Antibody Fv designs against a bacterial DUF4258 domain-containing protein

The target was a bacterial protein containing a DUF4258 domain, and the sequence used may represent only one domain of it. The binding site combined a largely hydrophobic surface of helix and strand residues with a neighbouring charged loop. All structures and binding outcomes described here were computed, not measured.

Target sequence: MFVNFRIVYNFNVELEIEFKVKSKLGKLISTTRGYWKIITEIKHPTIKGKQKLVMQALVDSGIIKRSSKDRDVYLYYHKLADKFLCVVTKHENGTGFLITAYFTSRIKEGDIVWTK

Starting antibody Fv: VH: DVQLQESGPSLVKPSQTLSLTCSVTGDSITSGDWSWIRKFPGNRLEYMGYVRSDGGAIYNPSLKSRISITRDTSKNQYYLDLNSVTTEDTATYYCANRSLDYWGQGTLVTVSA VL: DIVLTQSPATLSVTPGNSVSLSCRASQSIDPLVHWYQQKSHESPRLLIKFAMIRESGIPSRFSGSGSGTDFTLSINSVETEDFGMYFCQQRFRDIYTFGGGTKLEIK

The predicted pose of the binder on its target:
Amino acid sequence: MFVNFRIVYNFNVELEIEFKVKSKLGKLISTTRGYWKIITEIKHPTIKGKQKLVMQALVDSGIIKRSSKDRDVYLYYHKLADKFLCVVTKHENGTGFLITAYFTSRIKEGDIVWTK
Amino acid sequence: DVQLQESGPSLVKPSQTLSLTCSVTGDSITSGDWSWIRKFPGNRLEYMGYVRSDGGAIYNPSLKSRISITRDTSKNQYYLDLNSVTTEDTATYYCANRSLDYWGQGTLVTVSA
Amino acid sequence: DIVLTQSPATLSVTPGNSVSLSCRASQSIDPLVHWYQQKSHESPRLLIKFAMIRESGIPSRFSGSGSGTDFTLSINSVETEDFGMYFCQQRFRDIYTFGGGTKLEIK
Repeated sequence: MFVNFRIVYNFNVELEIEFKVKSKLGKLISTTRGYWKIITEIKHPTIKGKQKLVMQALVDSGIIKRSSKDRDVYLYYHKLADKFLCVVTKHENGTGFLITAYFTSRIKEGDIVWTK
Repeated sequence: DVQLQESGPSLVKPSQTLSLTCSVTGDSITSGDWSWIRKFPGNRLEYMGYVRSDGGAIYNPSLKSRISITRDTSKNQYYLDLNSVTTEDTATYYCANRSLDYWGQGTLVTVSA
Repeated sequence: DIVLTQSPATLSVTPGNSVSLSCRASQSIDPLVHWYQQKSHESPRLLIKFAMIRESGIPSRFSGSGSGTDFTLSINSVETEDFGMYFCQQRFRDIYTFGGGTKLEIK
């Protein structure tokens, strides 16, 4: 129905998927354009322009830990020259959603899920 | 597809233990985490807790002294036991997976003398 | 504890009009908010996950938005099958909590 699709496309473009990638743990991780803007413009501006690096961390992190506060939350640590990129996700069933991403010099304590 | 179905008594007397069973088909209960939720007569929902794939359980602090969630992997069932019930425990009880995208149909349990 | 306050408690609407339902959290929890619909004699139905993502099979007239502590469920051009209860839910902590709900009813 072209009229119905036209009405749908008049909605907020921020609901569109910014990226979707299968993580090292086999979960399909996604985020929306609107939420990616919140991360990169408000929560962690240092991640602006680093989308490909975030996606790479999800696919090929050297250390993945499970949050001690929420069993469904995972921290993907991707080593860089002098720091880590930490990508935090919430997994549900076979999928997941990006919670946040940031650079850090330390790895939080938690259960190790995967290491190289 | 995963299907969940609650069973158990519809009437429980005050001070007794409310015991419910959730039967799961279409998946093994050892492959995921499984929840109990209740809806009170005023449409308020309360997440009661869940049993983990490793057999441990996590409970809502408001219930932790009275609640037990256990499972029987050979029957593919998990259970709710709520001790020392009062009329304030009258509610529709739902079982659901941890993600809450699969729910049972719900069972009304009335606590009355 | 994370408290979710939904407003209004009841919203009367004529079919065809659009509405917005509010959920306010006692602390920042974005994006870990889900929205559920519950019609009479039915189990809750997941509508929106992670504040903004429509669940598979949910009509496009439903959308979610918000960040920080303020979240909104929007229904564009309400249909008669949309009447019922709507709940927001936080998934920021291991034990979930629900808002008190908004009843959407025919005007």

Residues were numbered sequentially along each chain, not by a standard antibody scheme. In the starting model, the light chain lay against target Tyr35, Ile38, Phe97 and Ile99 and formed salt bridges with target Lys43 and Glu92. The heavy chain faced target Arg71, Asp72 and Asn93. Each design was made from the running best, initially the starting Fv, and compared with it.

Following replacement of heavy-chain Ser99 with Asn and light-chain Asp30 with Met, the Fv was predicted to bind more weakly. Ser99, in CDR-H3, had hydrogen-bonded to target Asn93, while Asp30, in CDR-L1, had held target Lys43 through a salt bridge and a backbone hydrogen bond. The variant could not be placed reliably on the target. Met cannot pair with a lysine's charge, but the effects of the two replacements could not be separated, and neither was kept.

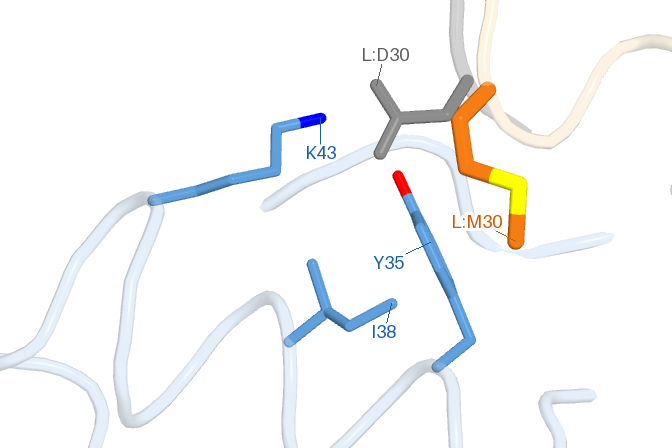
Light-chain Asp30 to Met near target Tyr35, Ile38 and Lys43, with the old side chain in gray, the new one in orange and target residues in blue. Each close-up shows one of several predicted models, with close polar atoms joined by dashes; only those that persist from model to model count as bonds in the text.

For light-chain His34 to Phe together with light-chain Phe50 to Tyr, the computation gave tighter binding. Position 34, in CDR-L1, only grazed target Glu92 before and after. In CDR-L2, Phe50 had rested against target Glu92 and Phe97, and Tyr50 kept the Phe97 contact while hydrogen-bonding to Glu92. A ring bearing a hydroxyl plausibly suited this boundary between aromatic and acidic surface, although neither replacement was tested alone. Both entered the running best.

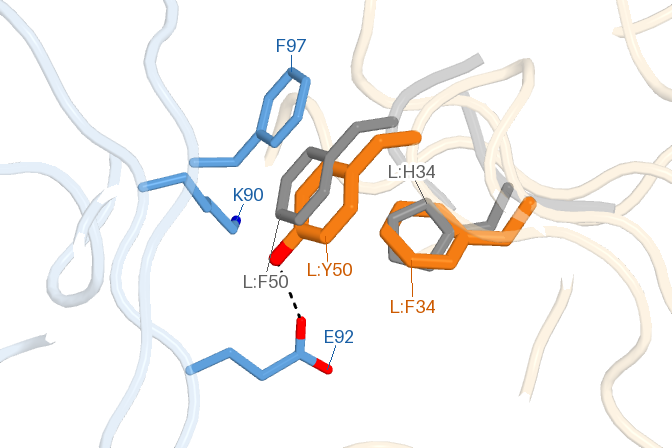
Light-chain Phe50 to Tyr and His34 to Phe near target Lys90, Glu92 and Phe97.

Light-chain Pro31 to Tyr, combined with light-chain Phe92 to Gln, seemed to diminish predicted affinity sharply. Pro31, in CDR-L1, had nestled against target Tyr35 and Phe97, whereas Phe92, in CDR-L3, had made only marginal contact with target Asp70. No dependable binding arrangement emerged. Tyrosine may have been too large for the proline's place, though the CDR-L3 change could also have contributed. Both were discarded.

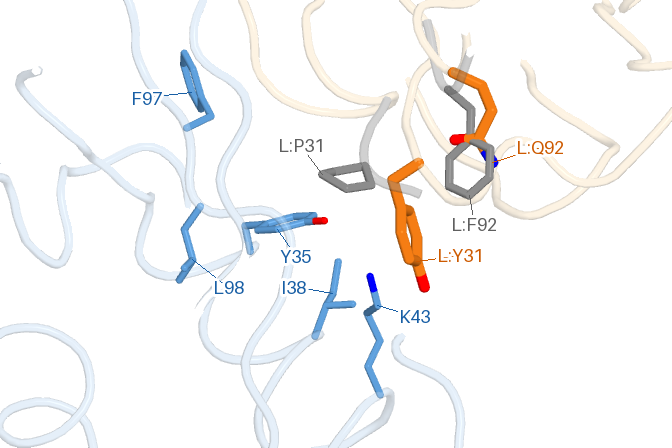
Light-chain Pro31 to Tyr and Phe92 to Gln, shown with target Tyr35, Ile38, Lys43, Phe97 and Leu98.

After replacement of light-chain Asp94 with Trp, the Fv was predicted to bind far more weakly. This CDR-L3 aspartate had touched target Asp70 and lain close to the like charges of both Asp70 and Asp72. Removing its charge might have relieved repulsion, yet the variant had no well-defined position on the target. The bulky indole may have fitted poorly beside this polar loop, and Asp94 was retained.

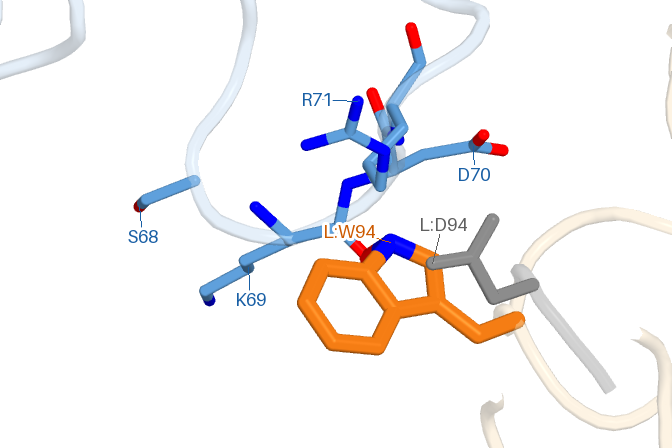
Light-chain Asp94 to Trp beside target Ser68, Lys69, Asp70 and Arg71.

Computed binding was essentially unaltered for light-chain Asp30 to Glu together with light-chain Ile53 to Leu. Glu30 preserved the salt bridge to target Lys43 and lay against that residue, but the backbone hydrogen bond was lost. In CDR-L2, Ile53 had contacted target Thr32 and Phe97, while Leu53 merely brushed Thr32. Either both conservative changes were neutral or their effects cancelled. The running best was unchanged.

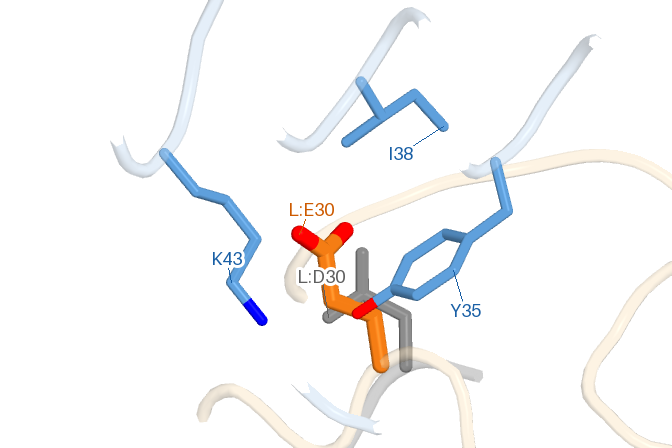
Light-chain Asp30 to Glu near target Tyr35, Ile38 and Lys43.

Heavy-chain Arg52 to Tyr appeared to leave predicted affinity intact. Arg52, in CDR-H2, had pressed against target Arg71, bringing positive charges together. Tyr52 kept the contact without the repulsion, and heavy-chain Asp54 gained a salt bridge to Arg71. Heavy-chain Asp33 and light-chain Asp94 also no longer crowded target Asp72, but light-chain Asp30 lost its backbone hydrogen bond to target Lys43. The apparently improved charge pattern brought no net gain, and the replacement was not adopted.

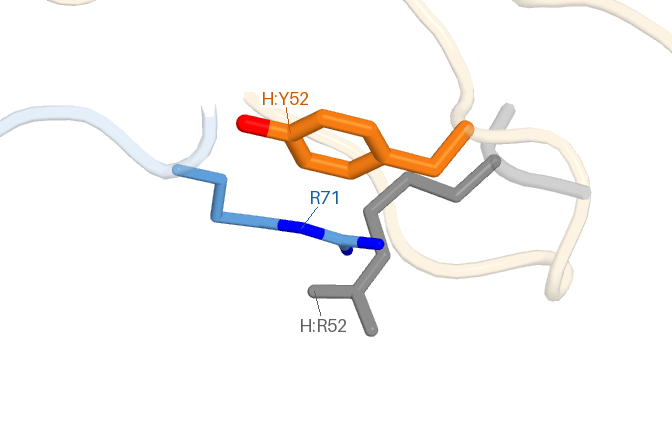
Heavy-chain Arg52 to Tyr beside target Arg71.

Following light-chain Asp30 to Trp, modelled binding was much weaker. The aspartate had provided the salt bridge and backbone hydrogen bond to target Lys43, and without it the Fv could not be positioned with confidence. Loss of the negative charge and the addition of a large ring against the target helix were both plausible causes. Asp30 stayed.

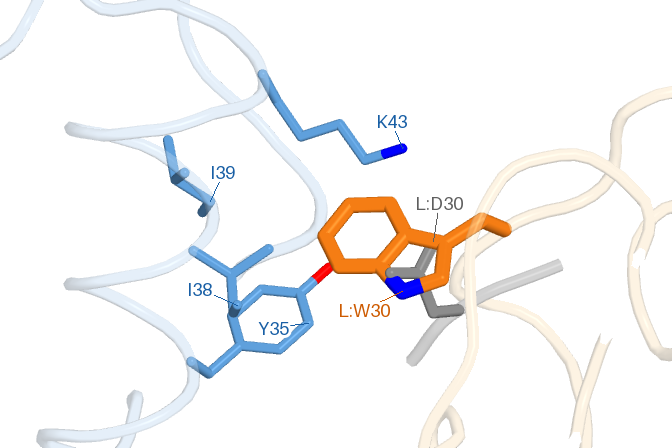
Light-chain Asp30 to Trp near target Tyr35, Ile38, Ile39 and Lys43.

For light-chain Ile53 to Leu on its own, the computation gave tighter binding. The side chain exchanged its contact with target Phe97 for one with Ile17 while remaining against Thr32, and the adjacent light-chain Arg54 gained a salt bridge to target Glu16. Leucine is as hydrophobic as isoleucine but branches farther from the backbone, which may have let CDR-L2 settle against this edge of the site. The result also suggested that Glu30 had masked the benefit in the earlier pairing. Leu53 joined the running best.

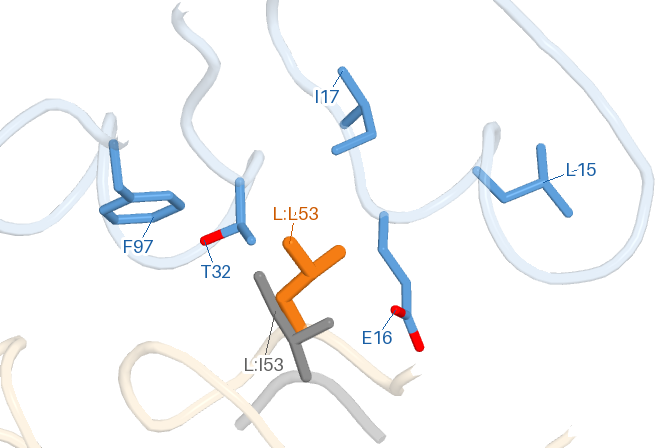
Light-chain Ile53 to Leu near target Leu15, Glu16, Ile17, Thr32 and Phe97.

Light-chain Asp30 to Asn seemed to reduce predicted affinity. Asn30 lay against target Tyr35 but made no salt bridge to Lys43. Light-chain Leu53 also lost its packing with target Ile17 and Thr32, and light-chain framework Ser67 lost its contact with target Ile38. Because asparagine is nearly the same shape as aspartate, the result pointed to the charge itself as an anchor for the light chain. The replacement was dropped.

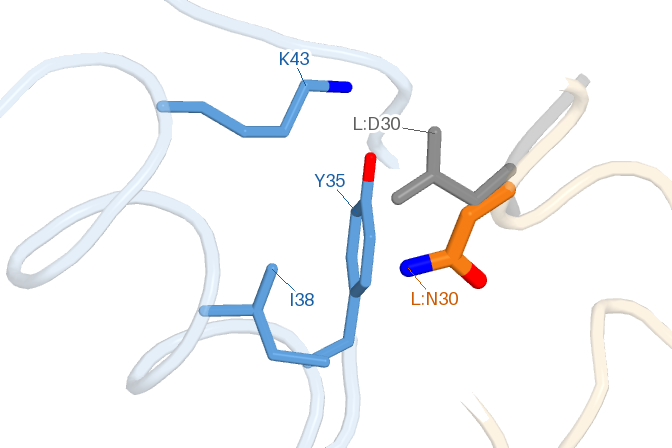
Light-chain Asp30 to Asn near target Tyr35, Ile38 and Lys43.

With heavy-chain Arg52 replaced by Gln, the Fv was predicted to bind about as strongly as before. Gln52 stayed against target Arg71 and removed the repulsion, but formed no new polar bond. As with the earlier tyrosine, neutralizing this position was apparently not enough, and the running best stood.

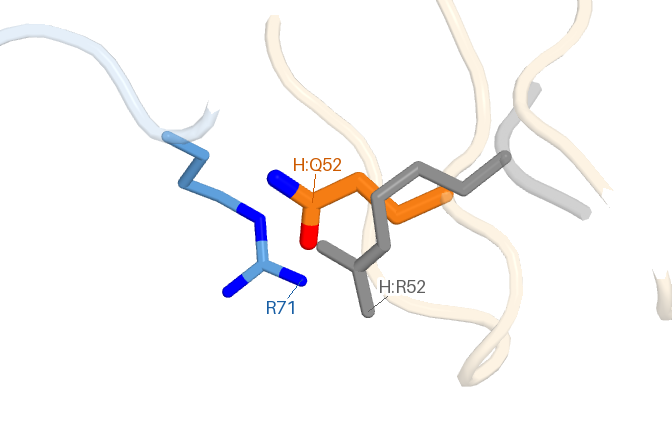
Heavy-chain Arg52 to Gln beside target Arg71.

Computed binding was far weaker for heavy-chain Asn97 to Thr together with light-chain Leu53 to His. Asn97, in CDR-H3, had scarcely reached target Asn93, whereas Leu53 had been seated against target Ile17 and Thr32. No credible complex was obtained. A polar imidazole may have been a poor substitute on that surface, but an effect of Thr97 on its own loop could not be excluded. Neither was carried forward.

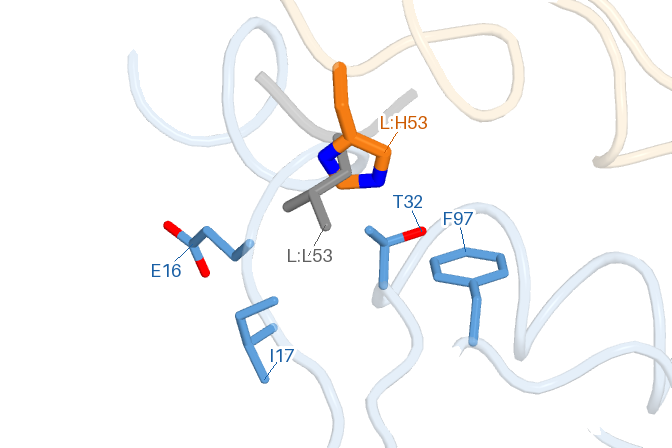
Light-chain Leu53 to His near target Glu16, Ile17, Thr32 and Phe97.

Heavy-chain Arg52 to Tyr, now made with light-chain Leu53 present, appeared to enhance predicted affinity. Tyr52 again lay against target Arg71 without the arginine's repulsion, and this time it also hydrogen-bonded to target Asp72. Heavy-chain Asp54 gained its salt bridge to Arg71, and heavy-chain Ser99 formed side-chain and backbone hydrogen bonds with target Glu92, while light-chain Tyr50 lost its bond to that residue. Heavy-chain Asp33 and light-chain Asp94 no longer sat close to Asp72. The added hydrogen bonds may explain the difference from the earlier neutral result, though the contacts did not show how Leu53 might have enabled them. Tyr52 entered the running best.

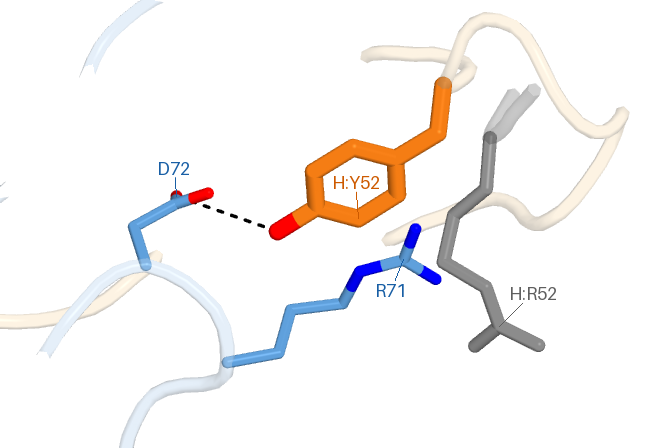
Heavy-chain Arg52 to Tyr beside target Arg71 and Asp72.

Following light-chain Pro31 to Ile, the Fv was predicted to bind far more weakly. Pro31 had fitted against target Tyr35, Phe97 and Ile99, and the variant found no reliable placement. Since isoleucine is also hydrophobic, the position probably depended on proline's compact ring or its restraint of the CDR-L1 backbone. Pro31 was retained.

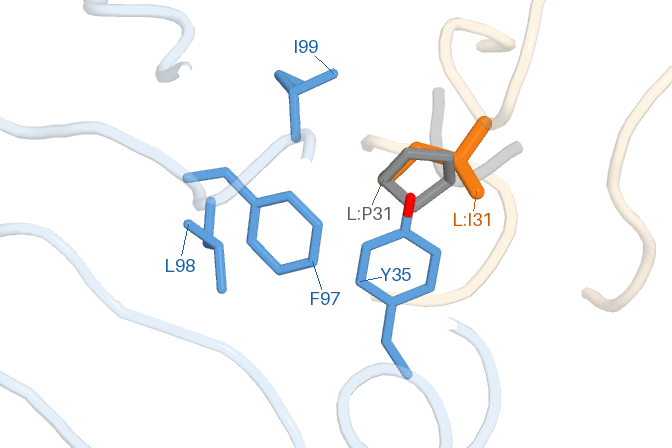
Light-chain Pro31 to Ile near target Tyr35, Phe97, Leu98 and Ile99.

For light-chain Pro31 to Thr together with light-chain Asp94 to Glu, the computation gave much weaker binding. The pair removed the proline from target Tyr35, Phe97 and Ile99 and lengthened an acid that by then only skimmed target Asp70. The binding arrangement was left unresolved. The isoleucine result made loss of proline the likelier cause, although Glu94 was not tested separately. Both were set aside.

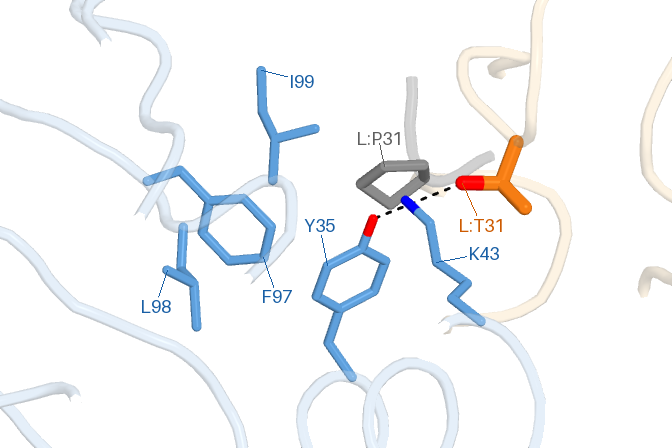
Light-chain Pro31 to Thr near target Tyr35, Lys43, Phe97, Leu98 and Ile99.

Heavy-chain Asp33 to Phe, combined with light-chain Leu53 to Ser, seemed to diminish predicted affinity greatly. Asp33, in CDR-H1, had been in only slight contact with target Asn93, while Leu53 had covered target Ile17 and Thr32. No trustworthy complex resulted. Serine was probably too small and polar to replace that packing, but the new phenylalanine could equally have disturbed the heavy chain's fit. Neither was kept.

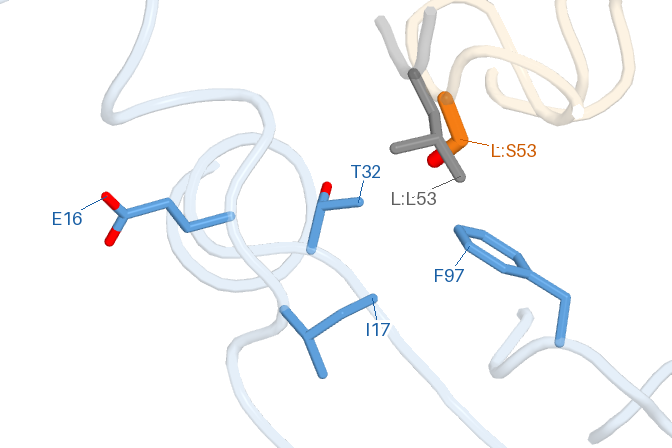
Light-chain Leu53 to Ser near target Glu16, Ile17, Thr32 and Phe97.

The best design overall carried heavy-chain Arg52 to Tyr and light-chain His34 to Phe, Phe50 to Tyr and Ile53 to Leu. It was predicted to bind far better than the starting Fv, with a confidently modelled interface.

Final sequence: VH: DVQLQESGPSLVKPSQTLSLTCSVTGDSITSGDWSWIRKFPGNRLEYMGYVYSDGGAIYNPSLKSRISITRDTSKNQYYLDLNSVTTEDTATYYCANRSLDYWGQGTLVTVSA VL: DIVLTQSPATLSVTPGNSVSLSCRASQSIDPLVFWYQQKSHESPRLLIKYAMLRESGIPSRFSGSGSGTDFTLSINSVETEDFGMYFCQQRFRDIYTFGGGTKLEIK

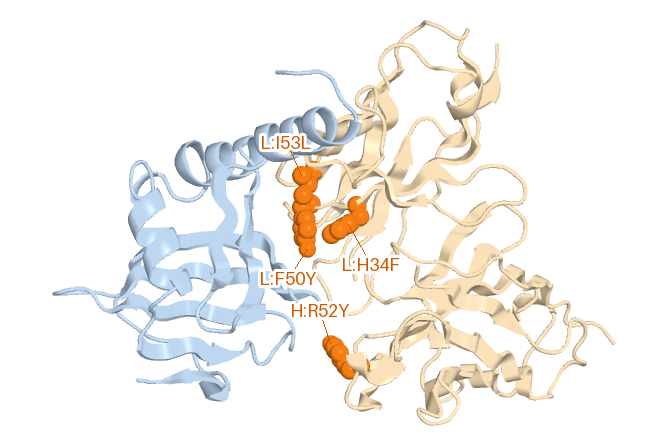
The final complex, with the target in pale blue, the binder in pale orange and side chains that differ from the start as orange spheres.

The predictions favored a light chain that fitted the target's hydrophobic surface closely. Light-chain Pro31 sat against target Tyr35, Phe97 and Ile99, supported by Leu32 on target Lys90 and Ile99 and by Tyr50 on Phe97. Leucine was preferred at light-chain position 53, against target Ile17 and Thr32. Complementary charges surrounded this patch, with an acid at light-chain position 30, preferably Asp, meeting target Lys43, and light-chain Arg54 and Arg91 meeting target Glu16 and Glu92.

On the heavy chain, the models favored Tyr52, a neutral ring able to lie on target Arg71 and hydrogen-bond to Asp72, although its benefit appeared only alongside light-chain Leu53. Heavy-chain Asp54 and Arg98 paired with those same target charges, and Ser99 hydrogen-bonded to target Glu92. The predictions argued against replacing light-chain Pro31, removing the charge at light-chain position 30 or placing tryptophan at light-chain position 94. They also disfavored polar residues at light-chain position 53, more tentatively because those were tested only alongside other replacements.